# Design review: a nanobody against an ArsR family regulator

The nanobody covers a mostly helical surface of an ArsR family transcriptional regulator from the Rhizobium/Agrobacterium group. Stretches from near each end of the target chain form this patch, which mixes leucines and alanines with charged side chains and a tryptophan. All structures and binding effects described here come from computation, not from measurement.

Target sequence: MKRASTLLTAMSNPRRLQVLSLIARQEIAVGVLAEQIGLSQSALSQHLAKLRRAGSVKTRRDSQHTYYSCRSAAVLTVLSALEAIAWTEQAAAPSRAKAKVAG

Starting nanobody: QVQLVETGGGLVQPGGSLRLSCTASGYTYSPDSSNWVRQAPGKGLEWLSGIFSYEGQIYYVDSVKGRFTISRDNAKNTLYLQMNSLQPDDTAVYFCARRGSILIGQPKIYWGQGTQVTVSS

Numbering is sequential along each chain and follows no antibody scheme. In the starting design, the binder's CDR2 loop lies along target L76 to A84, while CDR3 reaches target Q18, L22 and E83. Residues from the framework and all three loops surround target W87. Each candidate makes two swaps in the running best, initially this design, and is compared with it.

## 1. I102Y and I104F

With I102Y and I104F in CDR3, predicted binding is weaker. Binder I102 rests against target A86 and hydrogen bonds through its backbone to E83, while binder I104 meets target Q18 and L22. Aromatic rings may be too bulky here, but the candidate cannot be placed reliably on the target, and neither swap can be singled out.

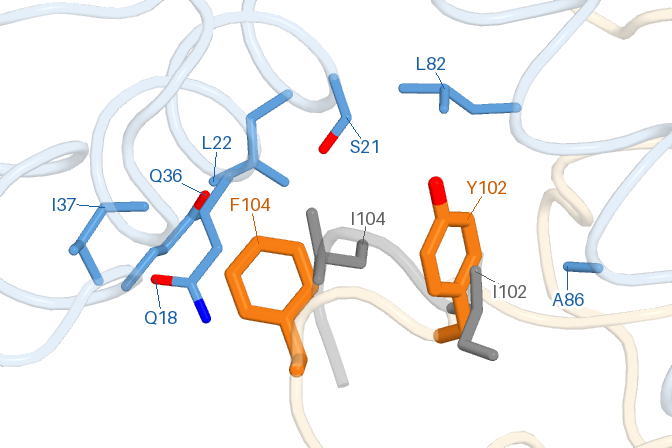
I102Y and I104F are shown near target Q18, L22 and A86, with old side chains gray, new ones orange and target residues blue. Here and below, any dashes link polar atoms that lie close in one sampled model; the text counts only contacts that most of the models share.

## 2. Y29S and I102F

Pairing Y29S in CDR1 with I102F is predicted to be harmful. Binder Y29 has no lasting contact with the target, though it could support its own loop. A ring at binder position 102, beside target A86, again comes under suspicion, but there is no dependable model of the complex to confirm crowding.

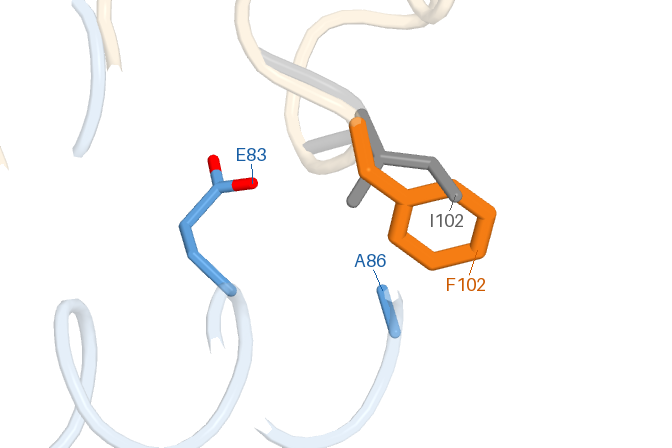
I102F is shown beside target E83 and A86.

## 3. Y54A and Y59F

The CDR2 swaps Y54A and Y59F are predicted to be tolerated, with no clear gain, and are not kept. Binder Y54 hydrogen bonds to target S21 and E83 and touches a broad patch including R25 and L79, all of which alanine gives up. Binder F59 loses the tyrosine's hydrogen bond to the target A81 backbone but still lies against S80, A81 and A84.

New contacts may compensate: binder F52 reaches target S80, and the binder L103 backbone bonds to target E83. Even a residue as well connected as Y54 can be dispensable.

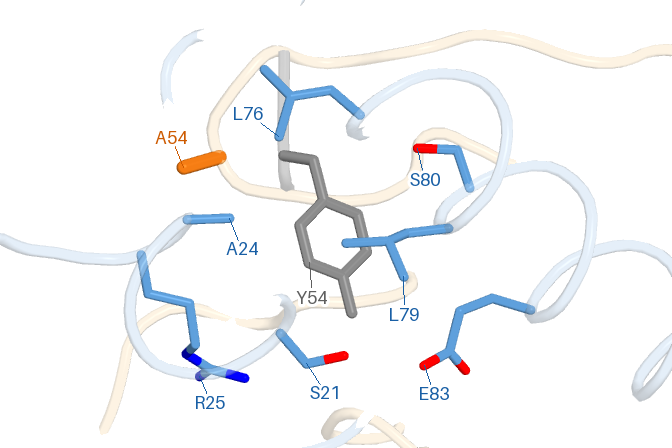
Y54A is shown among target S21, R25, L79 and E83.

## 4. P31E and R99V

The candidate carrying P31E in CDR1 and R99V in CDR3 is predicted to bind far more weakly. Binder P31 only grazes target R25, whereas binder R99 leans on target W87 and hydrogen bonds to the E83 backbone. Losing proline could loosen CDR1, or branched valine could fit poorly beside the tryptophan. With no reliable placement, the cause stays open.

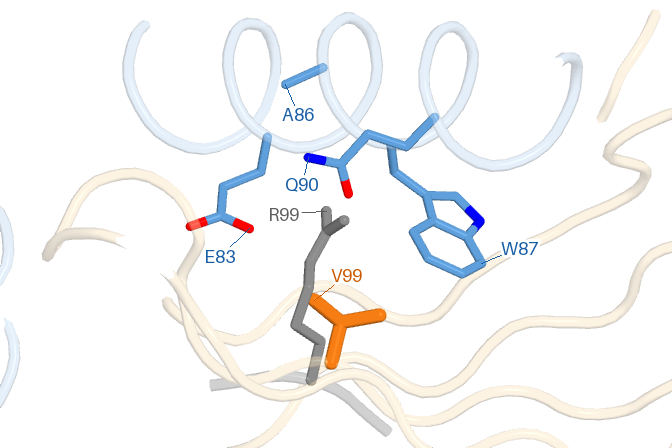
R99V is shown with target E83, A86, W87 and Q90.

## 5. Y54H and Y59I

Y54H with Y59I underperforms in silico, and the model settles on no clear arrangement. Removing the ring at binder position 54 is tolerated in candidate 3, where position 59 stays aromatic. One inference is that isoleucine covers target S80 and A84 less well than a flat ring, although the histidine may carry its own cost.

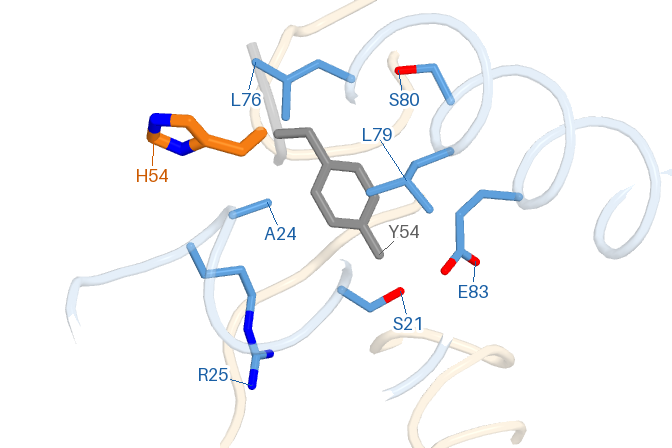
Y54H is shown near target S21, R25, S80 and E83.

## 6. E55N and I102V

E55N in CDR2 and I102V in CDR3 are together predicted to be helpful, and this candidate becomes the running best. Binder N55 keeps the contact with target L76 and adds a hydrogen bond to S80. Binder V102 preserves both the backbone bond to target E83 and the contact with A86, using a smaller side chain.

Nearby, binder S101 gains a hydrogen bond to target S21. A short, neutral amide plausibly suits the target's serine better than glutamate does, but the credit belongs to the pair.

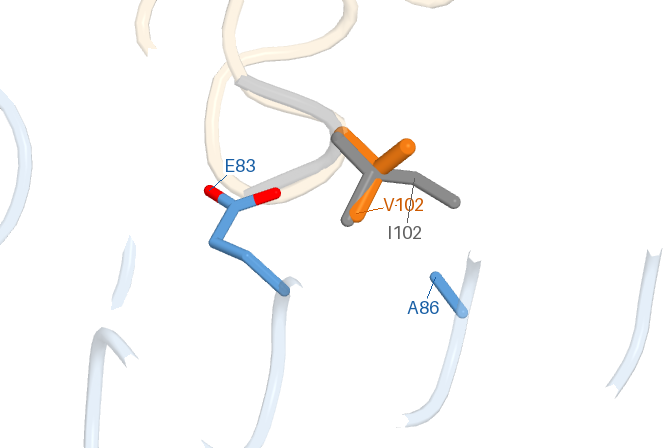
I102V is shown next to target E83 and A86.

## 7. S30D and R99A

After S30D in CDR1 and R99A in CDR3, predicted binding is much stronger, and both swaps are carried forward. Where binder S30 hardly reaches target R25, D30 forms a salt bridge and a backbone hydrogen bond with it. Binder A99 still touches target W87 but gives up the arginine's hydrogen bonds to E83 and Q90.

Binder S33 and N35 also lose their hydrogen bonds to target W87, while the binder I104 backbone gains one to target Q18. The new charge pair, perhaps with more room around the tryptophan, appears to outweigh the lost bonds.

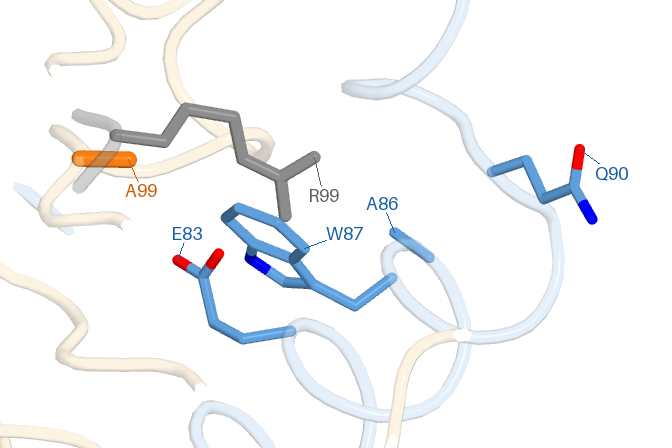
R99A is shown alongside target E83, W87 and Q90.

## 8. S101R and L103D

The CDR3 swaps S101R and L103D are predicted to be severely damaging. In the running best, binder S101 hydrogen bonds to target S21 and E83, and binder L103 nestles against target L79, L82 and E83. Aspartate would put a negative charge among leucines and beside a glutamate, while arginine may be too long for the serine's place. Both explanations are tentative, since the candidate's position on the target is uncertain.

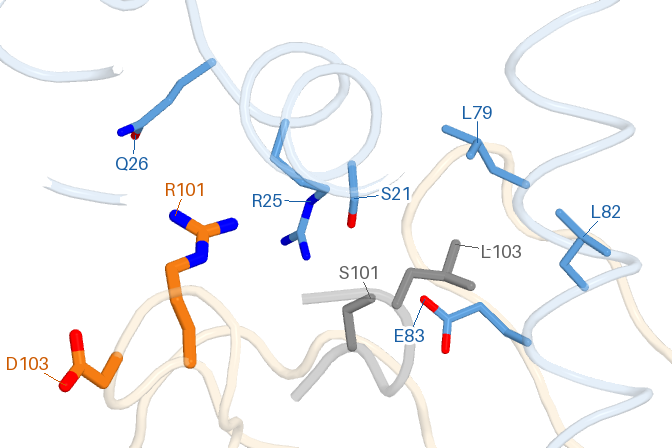
S101R and L103D are overlaid on the earlier design's pose, near target S21, L79, L82 and E83.

## 9. S101G and I104L

The candidate with S101G and I104L is predicted to bind more tightly and takes over as the running best. Binder G101 drops the hydrogen bonds to target S21 and E83. Binder L104 keeps the backbone bond to target Q18 and lies against Q18 and L22.

In CDR1, binder S33 now bonds to target E83 and the binder P31 backbone to target R25, although binder D32 comes close to the like-charged target E83. Glycine's flexibility or leucine's different branching may let the loops settle more favorably.

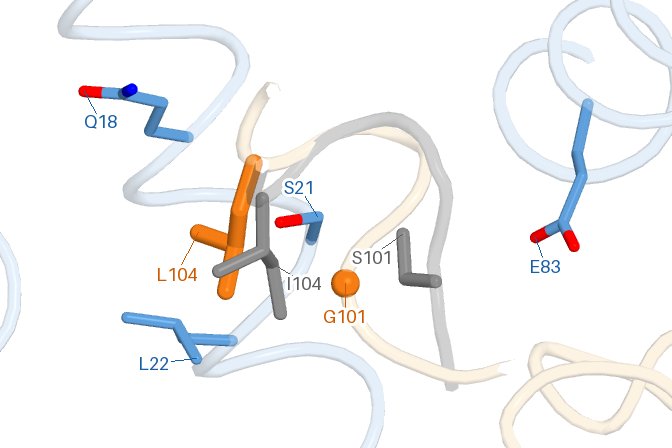
S101G and I104L are shown with target Q18, S21, L22 and E83.

## 10. D30E and F52Y

D30E in CDR1 with F52Y in CDR2 is predicted to be harmful. Binder E30 keeps the negative charge yet loses the salt bridge to target R25, suggesting that side-chain length matters. Binder Y52 remains on target S80 and E83 but trades A84 and W87 for L79. Its added hydroxyl may displace the ring, so both of these conservative swaps have a plausible cost.

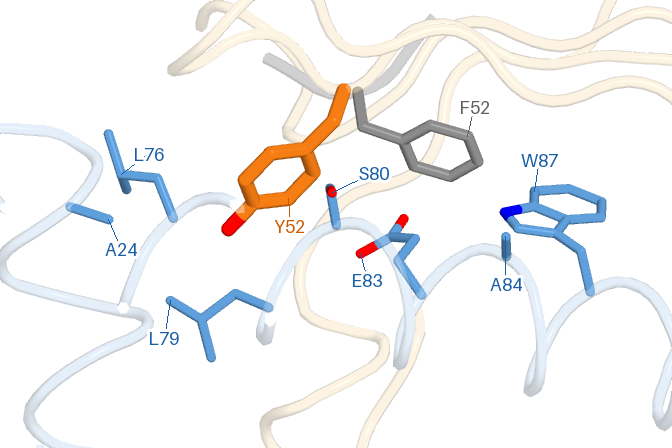
F52Y is shown among target L79, S80, E83, A84 and W87.

## 11. S53D and Q57R

S53D and Q57R in CDR2 are predicted to be harmless, but bring no advantage and are not retained. Binder S53 touches target R25, and binder Q57 touches target S80. Their replacements only brush the surface, and D53 forms no salt bridge with that arginine. Placing an opposite charge nearby does not ensure a pairing.

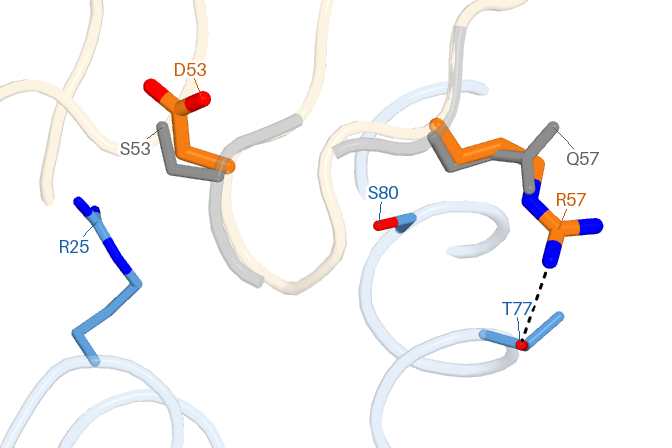
S53D and Q57R are shown near target R25, T77 and S80.

## 12. G56D and V102F

Predicted binding is much weaker with G56D in CDR2 and V102F in CDR3. Binder F102 extends beyond valine's contact with target E83 to A86, W87 and Q90. Meanwhile, the binder's framework residues V37 and W47 lose touch with target W87 and T88, respectively. The ring may gain its contacts at the framework's expense. Binder position 56 has no stable contact either way, though replacing glycine could strain the loop.

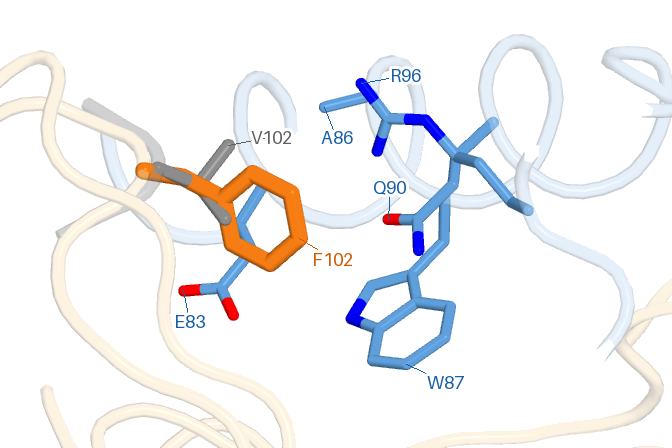
V102F is shown with target E83, A86, W87 and Q90.

## 13. V102T and Y110N

The CDR3 pair V102T and Y110N underperforms by a wide margin in silico. Binder T102, similar to valine in shape, adds a hydrogen bond to target E83. However, binder S33 loses its own bond to that glutamate, and binder L103 leaves target L82. Neither residue at binder position 110 engages the target consistently. The contacts do not readily explain so large a drop; added polarity at 102 or lost loop support at 110 could contribute.

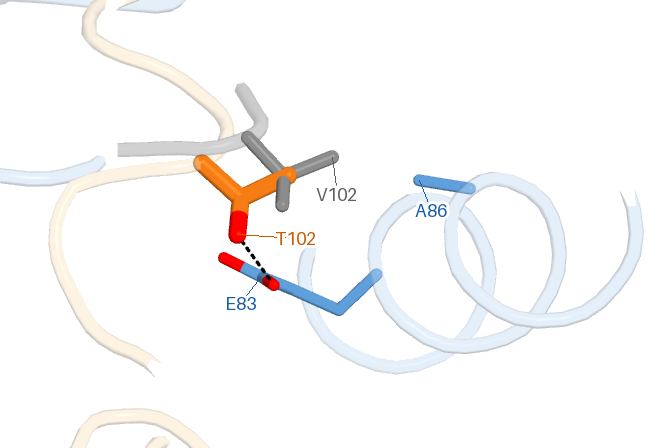
V102T is shown beside target E83 and A86.

## 14. F52L and Y59T

F52L and Y59T in CDR2 are predicted to be highly damaging. The two binder rings together cover target S80, A81, E83, A84 and W87. Leucine and threonine probably cannot span this stretch of helix, where small side chains leave room for broad, flat partners. The candidate yields no trustworthy complex in which to check this.

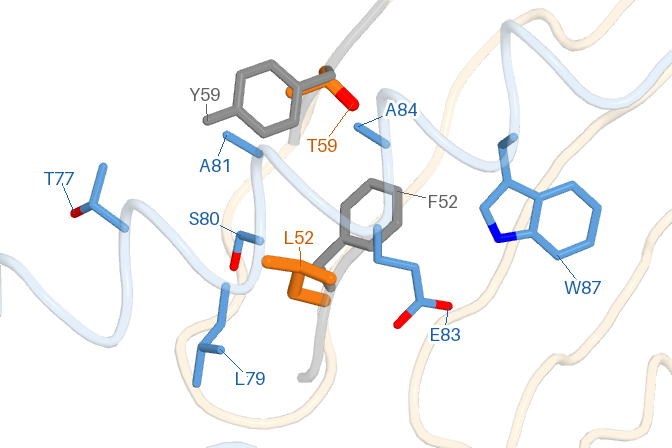
F52L and Y59T are overlaid on the earlier design's pose, beside target S80, A81, A84 and W87.

## 15. D30L and Y110L

With D30L and Y110L, the nanobody is predicted to bind far more weakly. Leucine cannot reproduce the salt bridge from binder D30 to target R25, a likely cost, although the new complex is too uncertain to inspect. Binder Y110 is again replaced in a candidate with a large loss, which hints at a structural role without isolating one.

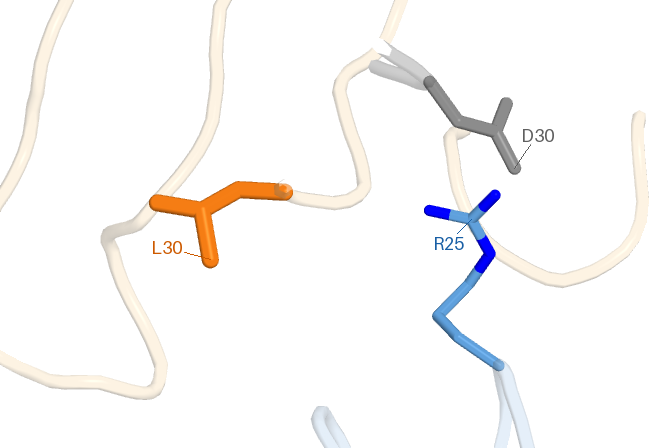
D30L is overlaid on the earlier design's pose, next to target R25.

## 16. F52Y and V102H

Combining F52Y with V102H makes predicted binding much weaker. As in candidate 10, binder Y52 leaves target A84 and W87 for L79. Binder H102 hydrogen bonds to target E83 and Q90 and reaches A86 and W87, yet binder D30, P31 and S53 all lose their contacts with target R25. The larger side chains may shift the binder enough to sacrifice that anchor.

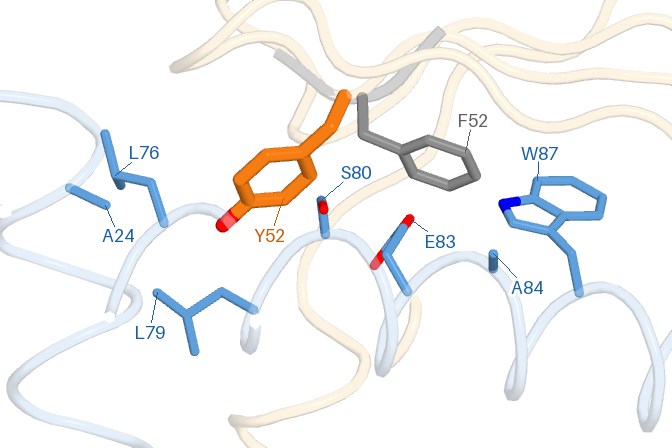
F52Y is shown near target L79, E83, A84 and W87.

## The final design

Candidate 9 is the overall best and is predicted to bind far more tightly than the starting nanobody. It carries S30D, E55N, R99A, S101G, I102V and I104L.

Final sequence: QVQLVETGGGLVQPGGSLRLSCTASGYTYDPDSSNWVRQAPGKGLEWLSGIFSYNGQIYYVDSVKGRFTISRDNAKNTLYLQMNSLQPDDTAVYFCARAGGVLLGQPKIYWGQGTQVTVSS

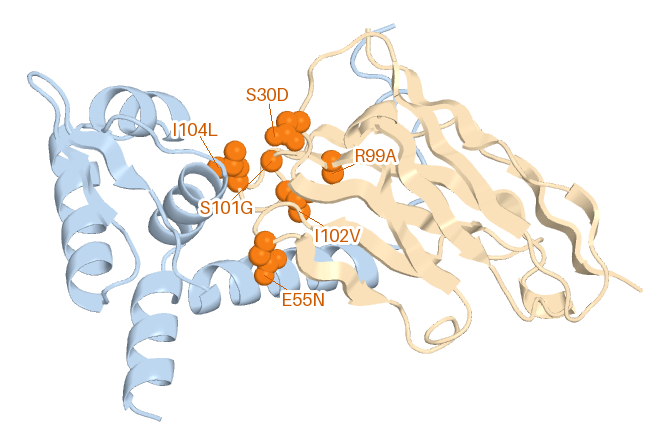
The whole final complex is shown with the target pale blue, the binder pale orange and side chains that differ from the start as orange spheres.

## What this target wants from a binder

The predictions favor a largely nonpolar enclosure for target W87, supplied by binder V37, W47, F52, A97, A99, I109 and W111. Along target S80 to A84, they favor flat rings: phenylalanine at binder position 52, and tyrosine or phenylalanine at 59. Leucines at binder positions 103 and 104 suit the patch around target L22, L79 and L82.

The favored polar contacts use short side chains: binder D30 pairs with target R25, binder N55 with target S80, and binder S33 with target E83. CDR3 fares best with compact residues, namely alanine at 99, glycine at 101 and valine at 102. Binder positions 53, 54 and 57 appear more permissive.

The predictions argue against rings or polar groups at binder position 102, introducing charges at 101 and 103, stripping the rings from 52 and 59, and replacing D30 or Y110. Because every swap comes paired with another, each of these preferences remains an inference.